# Reshaping a minibinder's interface with RimP

The target is ribosome maturation factor RimP from a Spirochaetales bacterium.

Target sequence: MKNSIVNEKIYVETARLLEPLGYKVVDVRTSDHGQSVDIMVIIMVGDREVTVDDCAKAHRMLYPHFSVNEANRDISLEVSTPGIQRSLRDIHEFSLFASKRCRVYDSESGAWIEGFIGDSDGTNVHLHQAKFDDMAEIHETYIIPYERIHKAKLAYAWEDIS

Starting minibinder: MNFSIEVSRKKPDRITRIEILRAGPDDYYLLIRTQPKDRDEGNEVFTRREMPDDADEDERERFERLRMEAEEELERFLQ

This is the structural model for those sequences.
């Protein structure tokens, strides 16, 4: 996986607008149709669930901004949540979802690895309590470079205590 | 076993929808979308879909809270 969006103008502007509200931007995508543009923004809050009110506040902040920026075109703005089983698209999301459970597919070993997202940098992510698919062994920490991660998906910790 | 409840309000030139989509137990997608009225629009259904029979009481209560919040926000949003 490669980092691609955190330096894009639309991402930076969206993140700046939502920062005072306490919202983090998971993803911003646009689809250009000539006379119209579709804008899709996925948000999160720190350690709590995103509510309908949160999405509404973000939408009220963003809609006037994008309407001015796209004054010559019709816009469609969608503000949504990532869901607890989100497939990660960009390496910056590992920082956003730190402490969350995930599954990553390591392209070199050909195995899925499940663990909790720990420290990450521009090169590697740490997975804590990492477990390879059909193996019983649990690794306290497994370090995997982003270039080996072919797929990554959040996994909810539905019944951790049972 | 996906289901959803859609709540929407319309203005003269645009449509705003609030959707609450269940992708699985406790996995809800929340979204608010505003789009021009003339754009391609899928069928809009105002009718509430029923919760699955296997949904427990906690999940039903959570879903009803989300629905009530969505209706309240839609009123504020369209003023």
């Amino acid at each position: 996986m490669k980092n691609s969006i955190v330096n894009e103008k639309i991402y930076v502007e969206t993140a700046r607008l939502l920062e005072p509200l306490g919202y983090k931007v998971v993803d911003v995508r646009t689809s250009d149709h000539g006379q119209s543009v579709d804008i899709m923004v996925i948000i999160m809050v720190g350690d709590r669930e995103v509510t309908v009110d949160d999405c509404a506040k973000a939408h009220r902040m963003l809609y006037p901004h994008f309407s001015v920026n796209e004054a010559n075109r019709d816009i469609s703005l969608e503000v949504s949540t990532p869901g607890i089983q989100r497939s990660l698209r960009d390496i910056h999301e590992f920082s956003l979802f730190a402490s969350k459970r995930c599954r990553v597919y390591d392209s070199e070993s050909g195995a899925w690895i499940e663990g909790f997202i720990g420290d990450s940098d521009g090169t590697n992510v740490h997975l804590h309590q990492a477990k390879f698919d059909d193996m019983a062994e649990i690794h306290e920490t497994y370090i995997i470079p982003y270039e080996r991660i072919h797929k990554a998906k959040l996994a909810y910790a539905w019944e951790d205590i049972s | 076993m996906n289901f959803s409840i859609e709540v929407s309000r319309k203005k003269p030139d645009r449509i705003t929808r609030i959707e609450i989509l269940r992708a699985g137990p406790d996995d809800y997608y929340l979204l608010i979308r505003t789009q021009p009225k003339d754009r391609d629009e899928g069928n809009e259904v105002f009718t509430r879909r029923e919760m699955p029979d296997d949904a427990d009481e906690d999940e039903r209560e959570r879903f009803e809270r989300l629905r009530m919040e969505a209706e309240e926000e839609l009123e504020r949003f369209l003023q």

Every structure and binding effect described here is computed rather than measured.

## 1. P25M/E69Y/A70M

The P25M/E69Y/A70M variant's predicted grip on the target is far looser than that of the starting sequence, our working design. No bound arrangement can be assigned with confidence. Before the swaps, Glu69 in the binder's helix rests against target Val52, Ala70 grazes it, and loop residue Pro25 has no steady partner. Two larger side chains may crowd Val52, though simultaneous swaps prevent blaming any one. The variant is dropped.

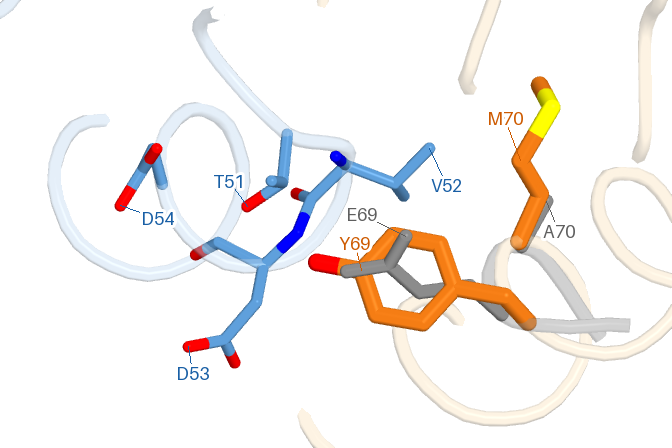
E69Y and A70M are overlaid on the earlier pose near target Val52 and Asp53, with old side chains gray, new ones orange and target residues blue. Only one of the repeated predictions is pictured each time, with dashes for its possible hydrogen bonds; only those that persist from model to model count as bonds in the text.

## 2. R14V/Q35N/P36Y

The R14V/Q35N/P36Y variant is predicted to bind far worse and is discarded. In the working design's strands, Arg14 hydrogen-bonds to target Tyr63, Gln35 touches target Ser76, and Pro36 lies against target Asp74 and Ile75. Valine's side chain cannot make that hydrogen bond, and tyrosine may not fit where compact proline sits. Without a reliable model of the complex, the cause remains uncertain.

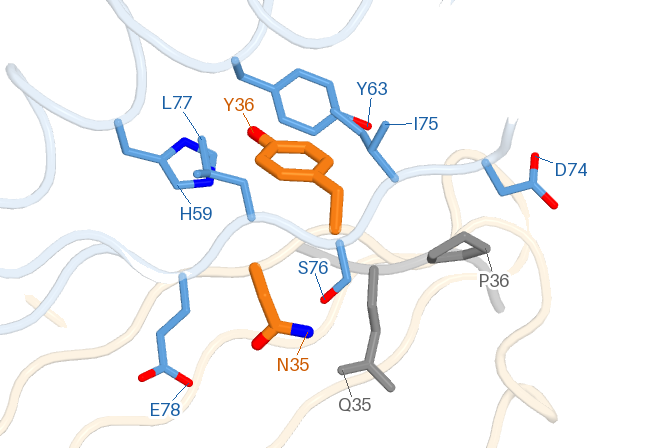
P36Y and Q35N are overlaid on the earlier pose beside target Asp74, Ile75 and Ser76.

## 3. R14Y/P36V/R76H

R14Y/P36V/R76H is predicted to be a large setback, so the working design stands. The variant has no convincing placement on the target. Besides replacing binder Arg14 and Pro36 again, it removes the helix's Arg76, which forms a salt bridge with target Asp53. Histidine, shorter and mostly neutral, is probably a poor substitute in that pair.

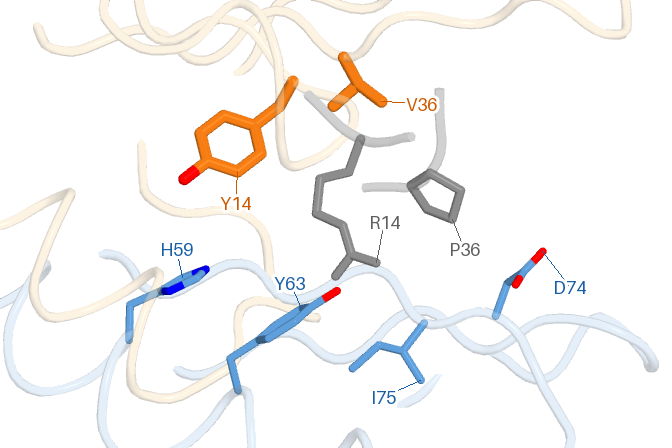
P36V and R14Y are overlaid on the earlier pose near target Tyr63, Asp74 and Ile75.

## 4. D27S/R33L/R39Y/E69Q

Once D27S/R33L/R39Y/E69Q is made, the binder is expected to grip far more loosely, and the swaps are rejected. Beforehand, binder Asp27 hydrogen-bonds to the backbone of target Ile84, and binder Glu69 touches target Val52. Binder Arg33 and Arg39 form salt bridges with target Glu78 and Asp38, respectively. Removing two positive charges that face acidic residues may explain why no dependable complex emerges.

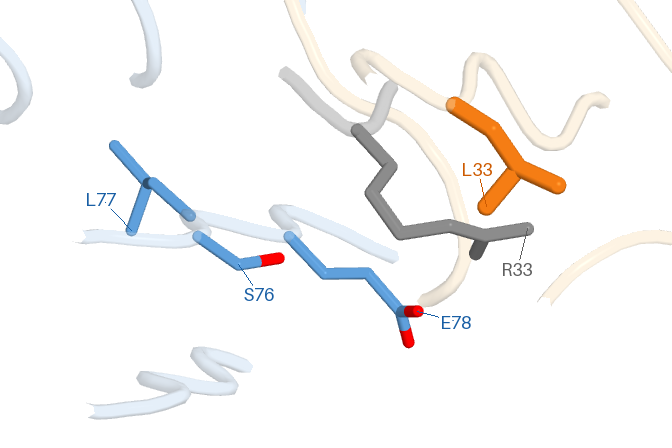
R33L is overlaid on the earlier pose beside target Ser76, Leu77 and Glu78.

## 5. D26N/D27P/L31I/E73D

The modelled D26N/D27P/L31I/E73D interface is far worse than the working design's, and the variant, whose placement is unresolved, is dropped. Binder Asp26 and Asp27 originally sit by target Ile84, and binder Leu31 lies across target Glu78 and Ser80. Proline at 27 could distort the binder's third strand, which pairs with the target's backbone. Shortening binder Glu73 could also strain its salt bridge to target Arg60 while leaving a negative charge near target Asp53.

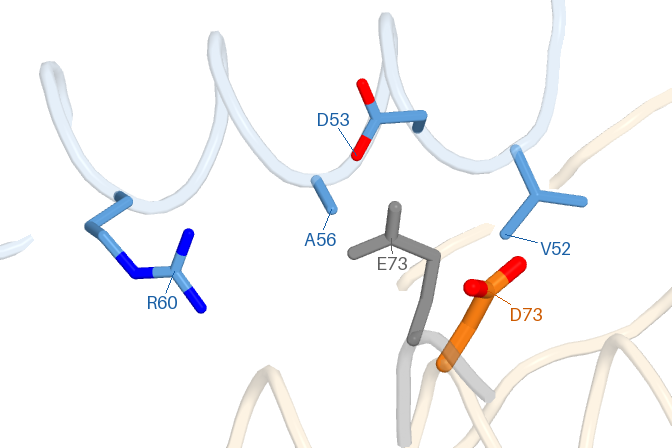
E73D is shown with target Val52, Asp53, Ala56 and Arg60.

## 6. P25D/D27H/L30I/Q35R

With P25D/D27H/L30I/Q35R in place, predicted binding rises, and this becomes the working design. Binder Ile30 keeps leucine's backbone hydrogen bonds to target Thr81 and its packing against target Thr51 and Val52, while also reaching Cys55. Binder His27 gives up a hydrogen bond but lays its ring against target Ile84 and Tyr156.

Binder Asp25 only brushes target Ile161, and binder Arg35 touches target Ser76 as glutamine does. Fuller packing at 27 and 30 plausibly outweighs a lost salt bridge between binder Arg62 and target Glu49, although no swap is tested alone.

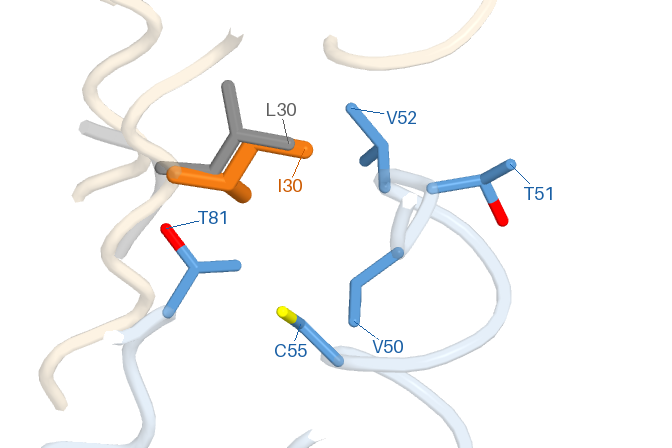
L30I is shown among target Thr51, Val52, Cys55 and Thr81.

## 7. D25F/L31T/E73Q

The D25F/L31T/E73Q variant's modelled grip is about as tight as before, so it is not adopted. Binder Phe25 settles against target Ile161, and binder Thr31 retains leucine's contacts with target Glu78 and Ser80. Binder Gln73 hydrogen-bonds to target Asp53 and Arg60, where glutamate has a repulsion from the first and a salt bridge to the second. Removing the charge thus brings both a benefit and a cost, which may roughly cancel.

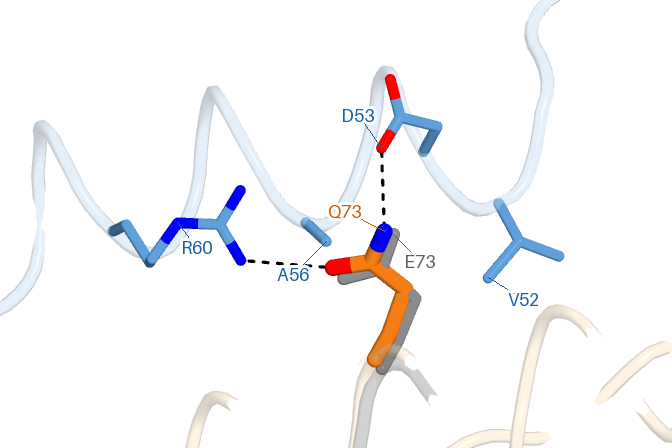
E73Q is shown beside target Asp53, Ala56 and Arg60.

## 8. P12G/L31T/E61A/E73Q

The P12G/L31T/E61A/E73Q variant is predicted to bind better, and all four swaps are carried forward. Binder Thr31 again touches target Glu78 and Ser80, and binder Gln73 again bonds to target Asp53 and Arg60. Binder positions 12, in a loop, and 61, in the helix, have no steady target contact before or after.

The swapped residues' contacts do not explain the advantage over variant 7. An indirect effect is possible, since binder Arg14 regains its hydrogen bond to target Tyr63.

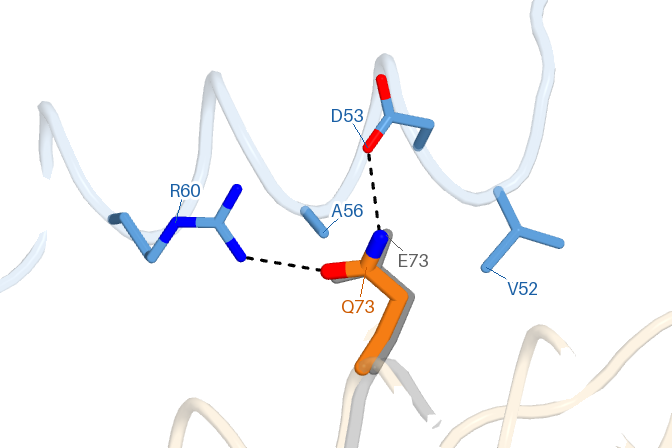
E73Q is shown with target Val52, Asp53, Ala56 and Arg60.

## 9. D26L/H27Y/I30K

D26L/H27Y/I30K is expected to be a setback and is not kept. In the working design, His27 hydrogen-bonds to target Glu49 and rests on target Ile84 and Tyr156. Neither Tyr27 nor the neighboring Leu26 holds a steady target contact. Binder Lys30 gains a salt bridge to target Glu49 but loses touch with Cys55. The new ion pair may not repay the lost packing and the cost of putting a charge in a partly nonpolar site.

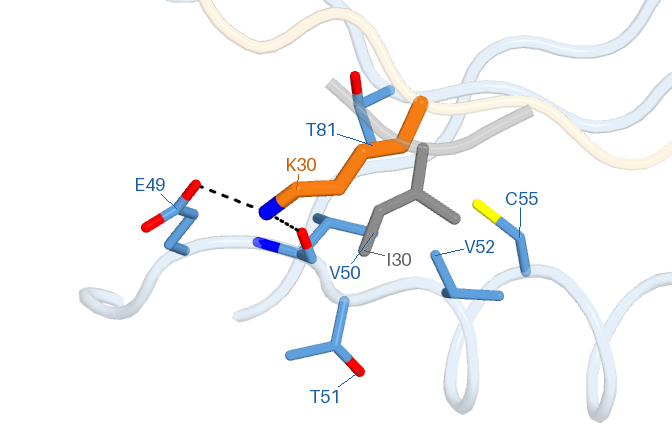
I30K is shown among target Glu49, Val52, Cys55 and Thr81.

## 10. I18Q/T31I/R39E/Q73L

Once I18Q/T31I/R39E/Q73L is made, the binder is predicted to hold on far more loosely, so the working design stays. With no trustworthy complex, only the old contacts offer clues. Binder Ile18, which covers target Val52, turns polar, while binder Gln73 loses the amide that bonds to target Asp53 and Arg60. R39E puts a negative charge opposite target Asp38, and T31I removes a hydroxyl beside target Glu78. Any of these mismatches could contribute.

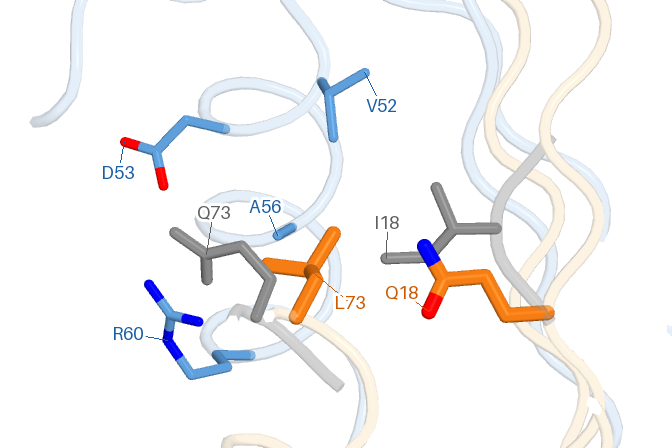
Q73L and I18Q are shown near target Val52, Asp53 and Arg60.

## 11. G24P/D25F/F77L

The computed G24P/D25F/F77L interface is better than that of the working design, which this variant replaces. Where binder Asp25 only skims target Ile161, Phe25 nestles against target Tyr156, Trp158 and Ile161, a nonpolar patch suited to an aromatic ring. Binder Leu77 preserves phenylalanine's contacts with target Ala56, His59 and Arg60.

In variant 7, Phe25 reaches only target Ile161. Here binder Pro24, which lightly touches target Ile84, may steer the loop toward the whole patch, but the predicted gain belongs to the combination.

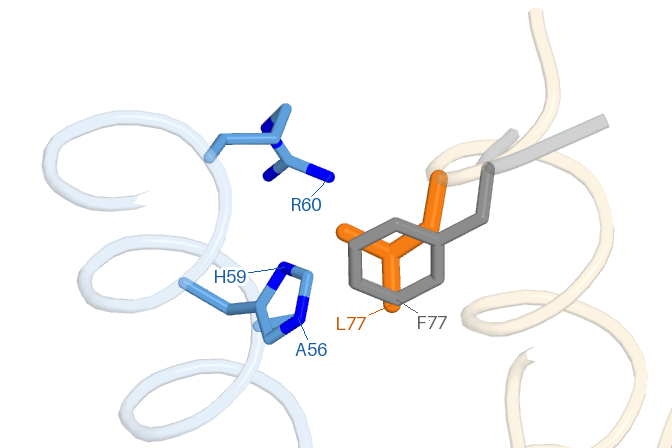
F77L is shown against target Ala56, His59 and Arg60.

## 12. I20K/Y28W/L77E

With I20K/Y28W/L77E in place, predicted binding falls sharply, and the variant is discarded. It finds no reliable seat on the target. Binder Ile20 normally covers target Val52, and binder Leu77 covers target Ala56, so charges at these positions may be costly to bury. Binder Tyr28 bonds to target Thr81 through its backbone, which says little about tryptophan's effect.

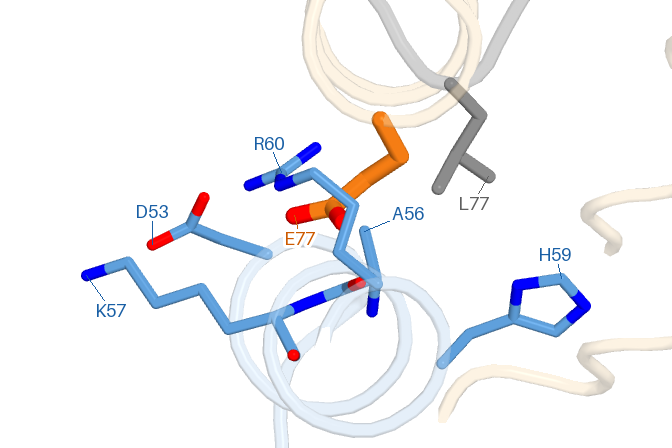
L77E is overlaid on the earlier pose near target Ala56, His59 and Arg60.

## 13. I20F/H27M/Y29W/R33Y

The I20F/H27M/Y29W/R33Y variant's computed grip is far looser than before, and no swap is kept. Binder Met27 preserves histidine's packing but loses its hydrogen bonds to target Glu49 and Tyr156. Binder Tyr33 loses arginine's hydrogen bond to target Ser76 and its positive charge beside Glu78. Binder Phe20 still touches target Val52, and binder Trp29 gains a bond to the backbone of target Thr81. Added bulk seems a poor replacement for matched polar groups.

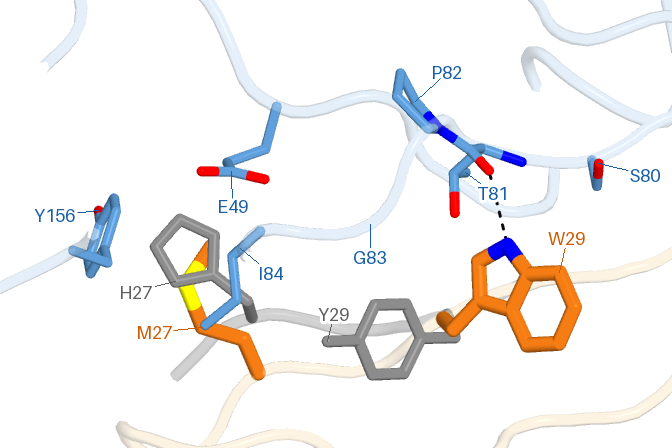
H27M and Y29W are shown with target Glu49, Thr81, Ile84 and Tyr156.

## 14. R14Y/Y29V/I32L/L77F

The R14Y/Y29V/I32L/L77F variant is predicted to bind worse and is set aside. Binder Tyr14 makes only glancing contact where arginine bonds to target Tyr63 and Asp74, and binder Val29 scarcely reaches target Gly83. Binder Leu32 and Phe77 keep their predecessors' packing partners along the target helix. Elsewhere, binder Ile30 loses packing against target Thr81, as does binder Gln73 against target Ala56, suggesting several small losses of fit.

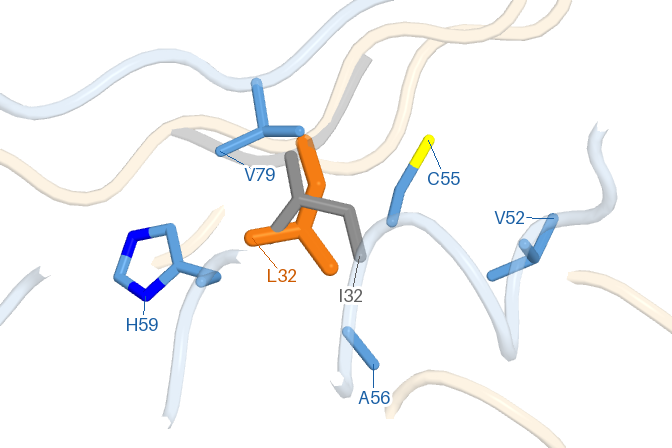
I32L is shown among target Cys55, Ala56, His59 and Val79.

## 15. I18T/F25H/R33Y/E69K

I18T/F25H/R33Y/E69K is expected to be a major setback, leaving the working design unchanged. The smaller binder Thr18 no longer reaches target Val52, and binder His25 leaves the nonpolar patch for target Asp160. Binder Tyr33 again removes the positive charge beside target Glu78. Binder Lys69 adds a salt bridge to target Asp53, apparently too little to compensate.

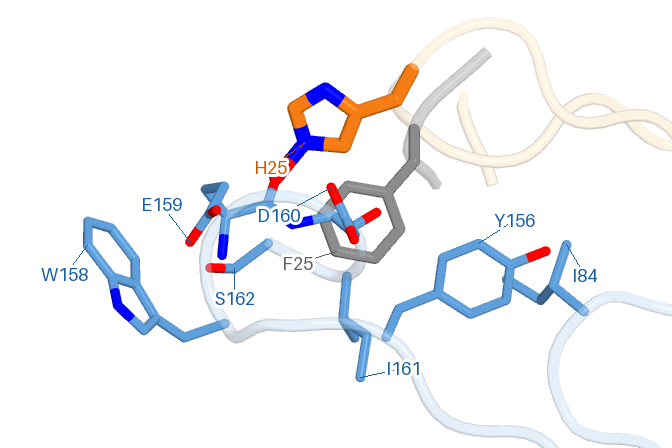
F25H is shown near target Tyr156, Trp158, Asp160 and Ile161.

## 16. R14K/F25P/Y29H

Once R14K/F25P/Y29H is made, the binder is expected to grip about as tightly as the working design, which is retained. Binder Lys14 leans on target Tyr63 without arginine's polar bonds, and binder Pro25 touches only target Ile161. Binder His29 trades contact with target Gly83 for packing and a hydrogen bond to the backbone of target Thr81. Either that gain offsets the losses, or the contacts at 14 and 25 matter less than they appear to.

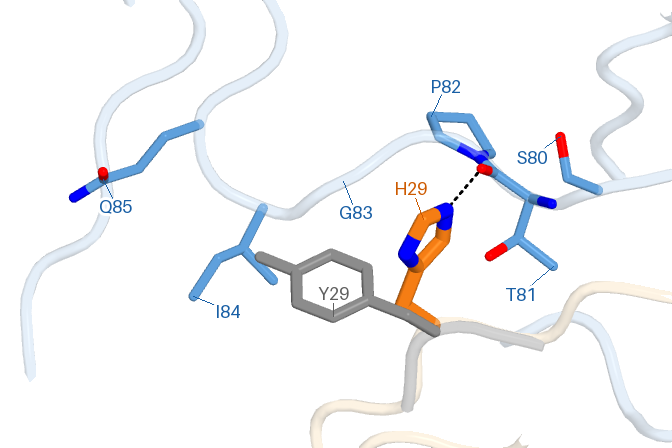
Y29H is shown beside target Thr81, Pro82 and Gly83.

## 17. R14F/F25I/H27N/I32V

The modelled R14F/F25I/H27N/I32V interface is worse than the working design's, so it is not adopted. Binder Phe14 hardly meets the target, and binder Asn27 keeps target Ile84 but loses Glu49 and Tyr156. Binder Val32, one carbon smaller than isoleucine, no longer reaches target Ala56. Binder Ile25 still finds nonpolar partners, making the other swaps likelier causes.

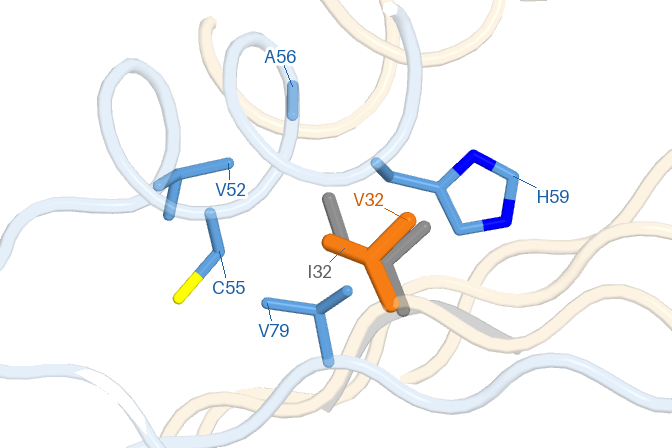
I32V is shown among target Cys55, Ala56, His59 and Val79.

## What RimP wants from a binder

The best design overall is variant 11, which also carries swaps from variants 6 and 8. It is predicted to bind far better than the start, with a confidently modelled interface.

Final sequence: MNFSIEVSRKKGDRITRIEILRAPFDHYYITIRTRPKDRDEGNEVFTRREMPDDADEDERARFERLRMEAEEQLERLLQ

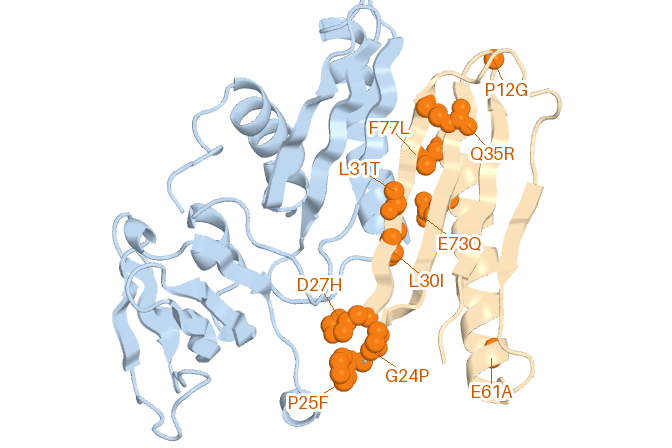
The final complex shows the target in pale blue and the binder in pale orange, with side chains that differ from the start as orange spheres.

The predictions favor a binder strand whose positions 30, 32 and 34 pair backbone to backbone with target Thr81, Val79 and Leu77. Binder isoleucines at 18, 20, 30 and 32 and leucine at 77 cover the target helix around Val52, Cys55 and Ala56. A nonpolar residue at binder position 25 suits the patch around target Ile161.

Around this core, the predictions favor specific polar partners: binder His27 for target Glu49 and Tyr156, binder Arg33 for target Ser76 and Glu78, and neutral binder Gln73 facing target Asp53. Binder position 14 appears to accept arginine or lysine, and position 29 tyrosine or histidine.

The predictions disfavor charged residues in the nonpolar core, smaller ones at binder positions 18 and 32, aromatic replacements at 14 and 33, and giving up His27. Because every variant combines several swaps, each of these preferences remains an inference.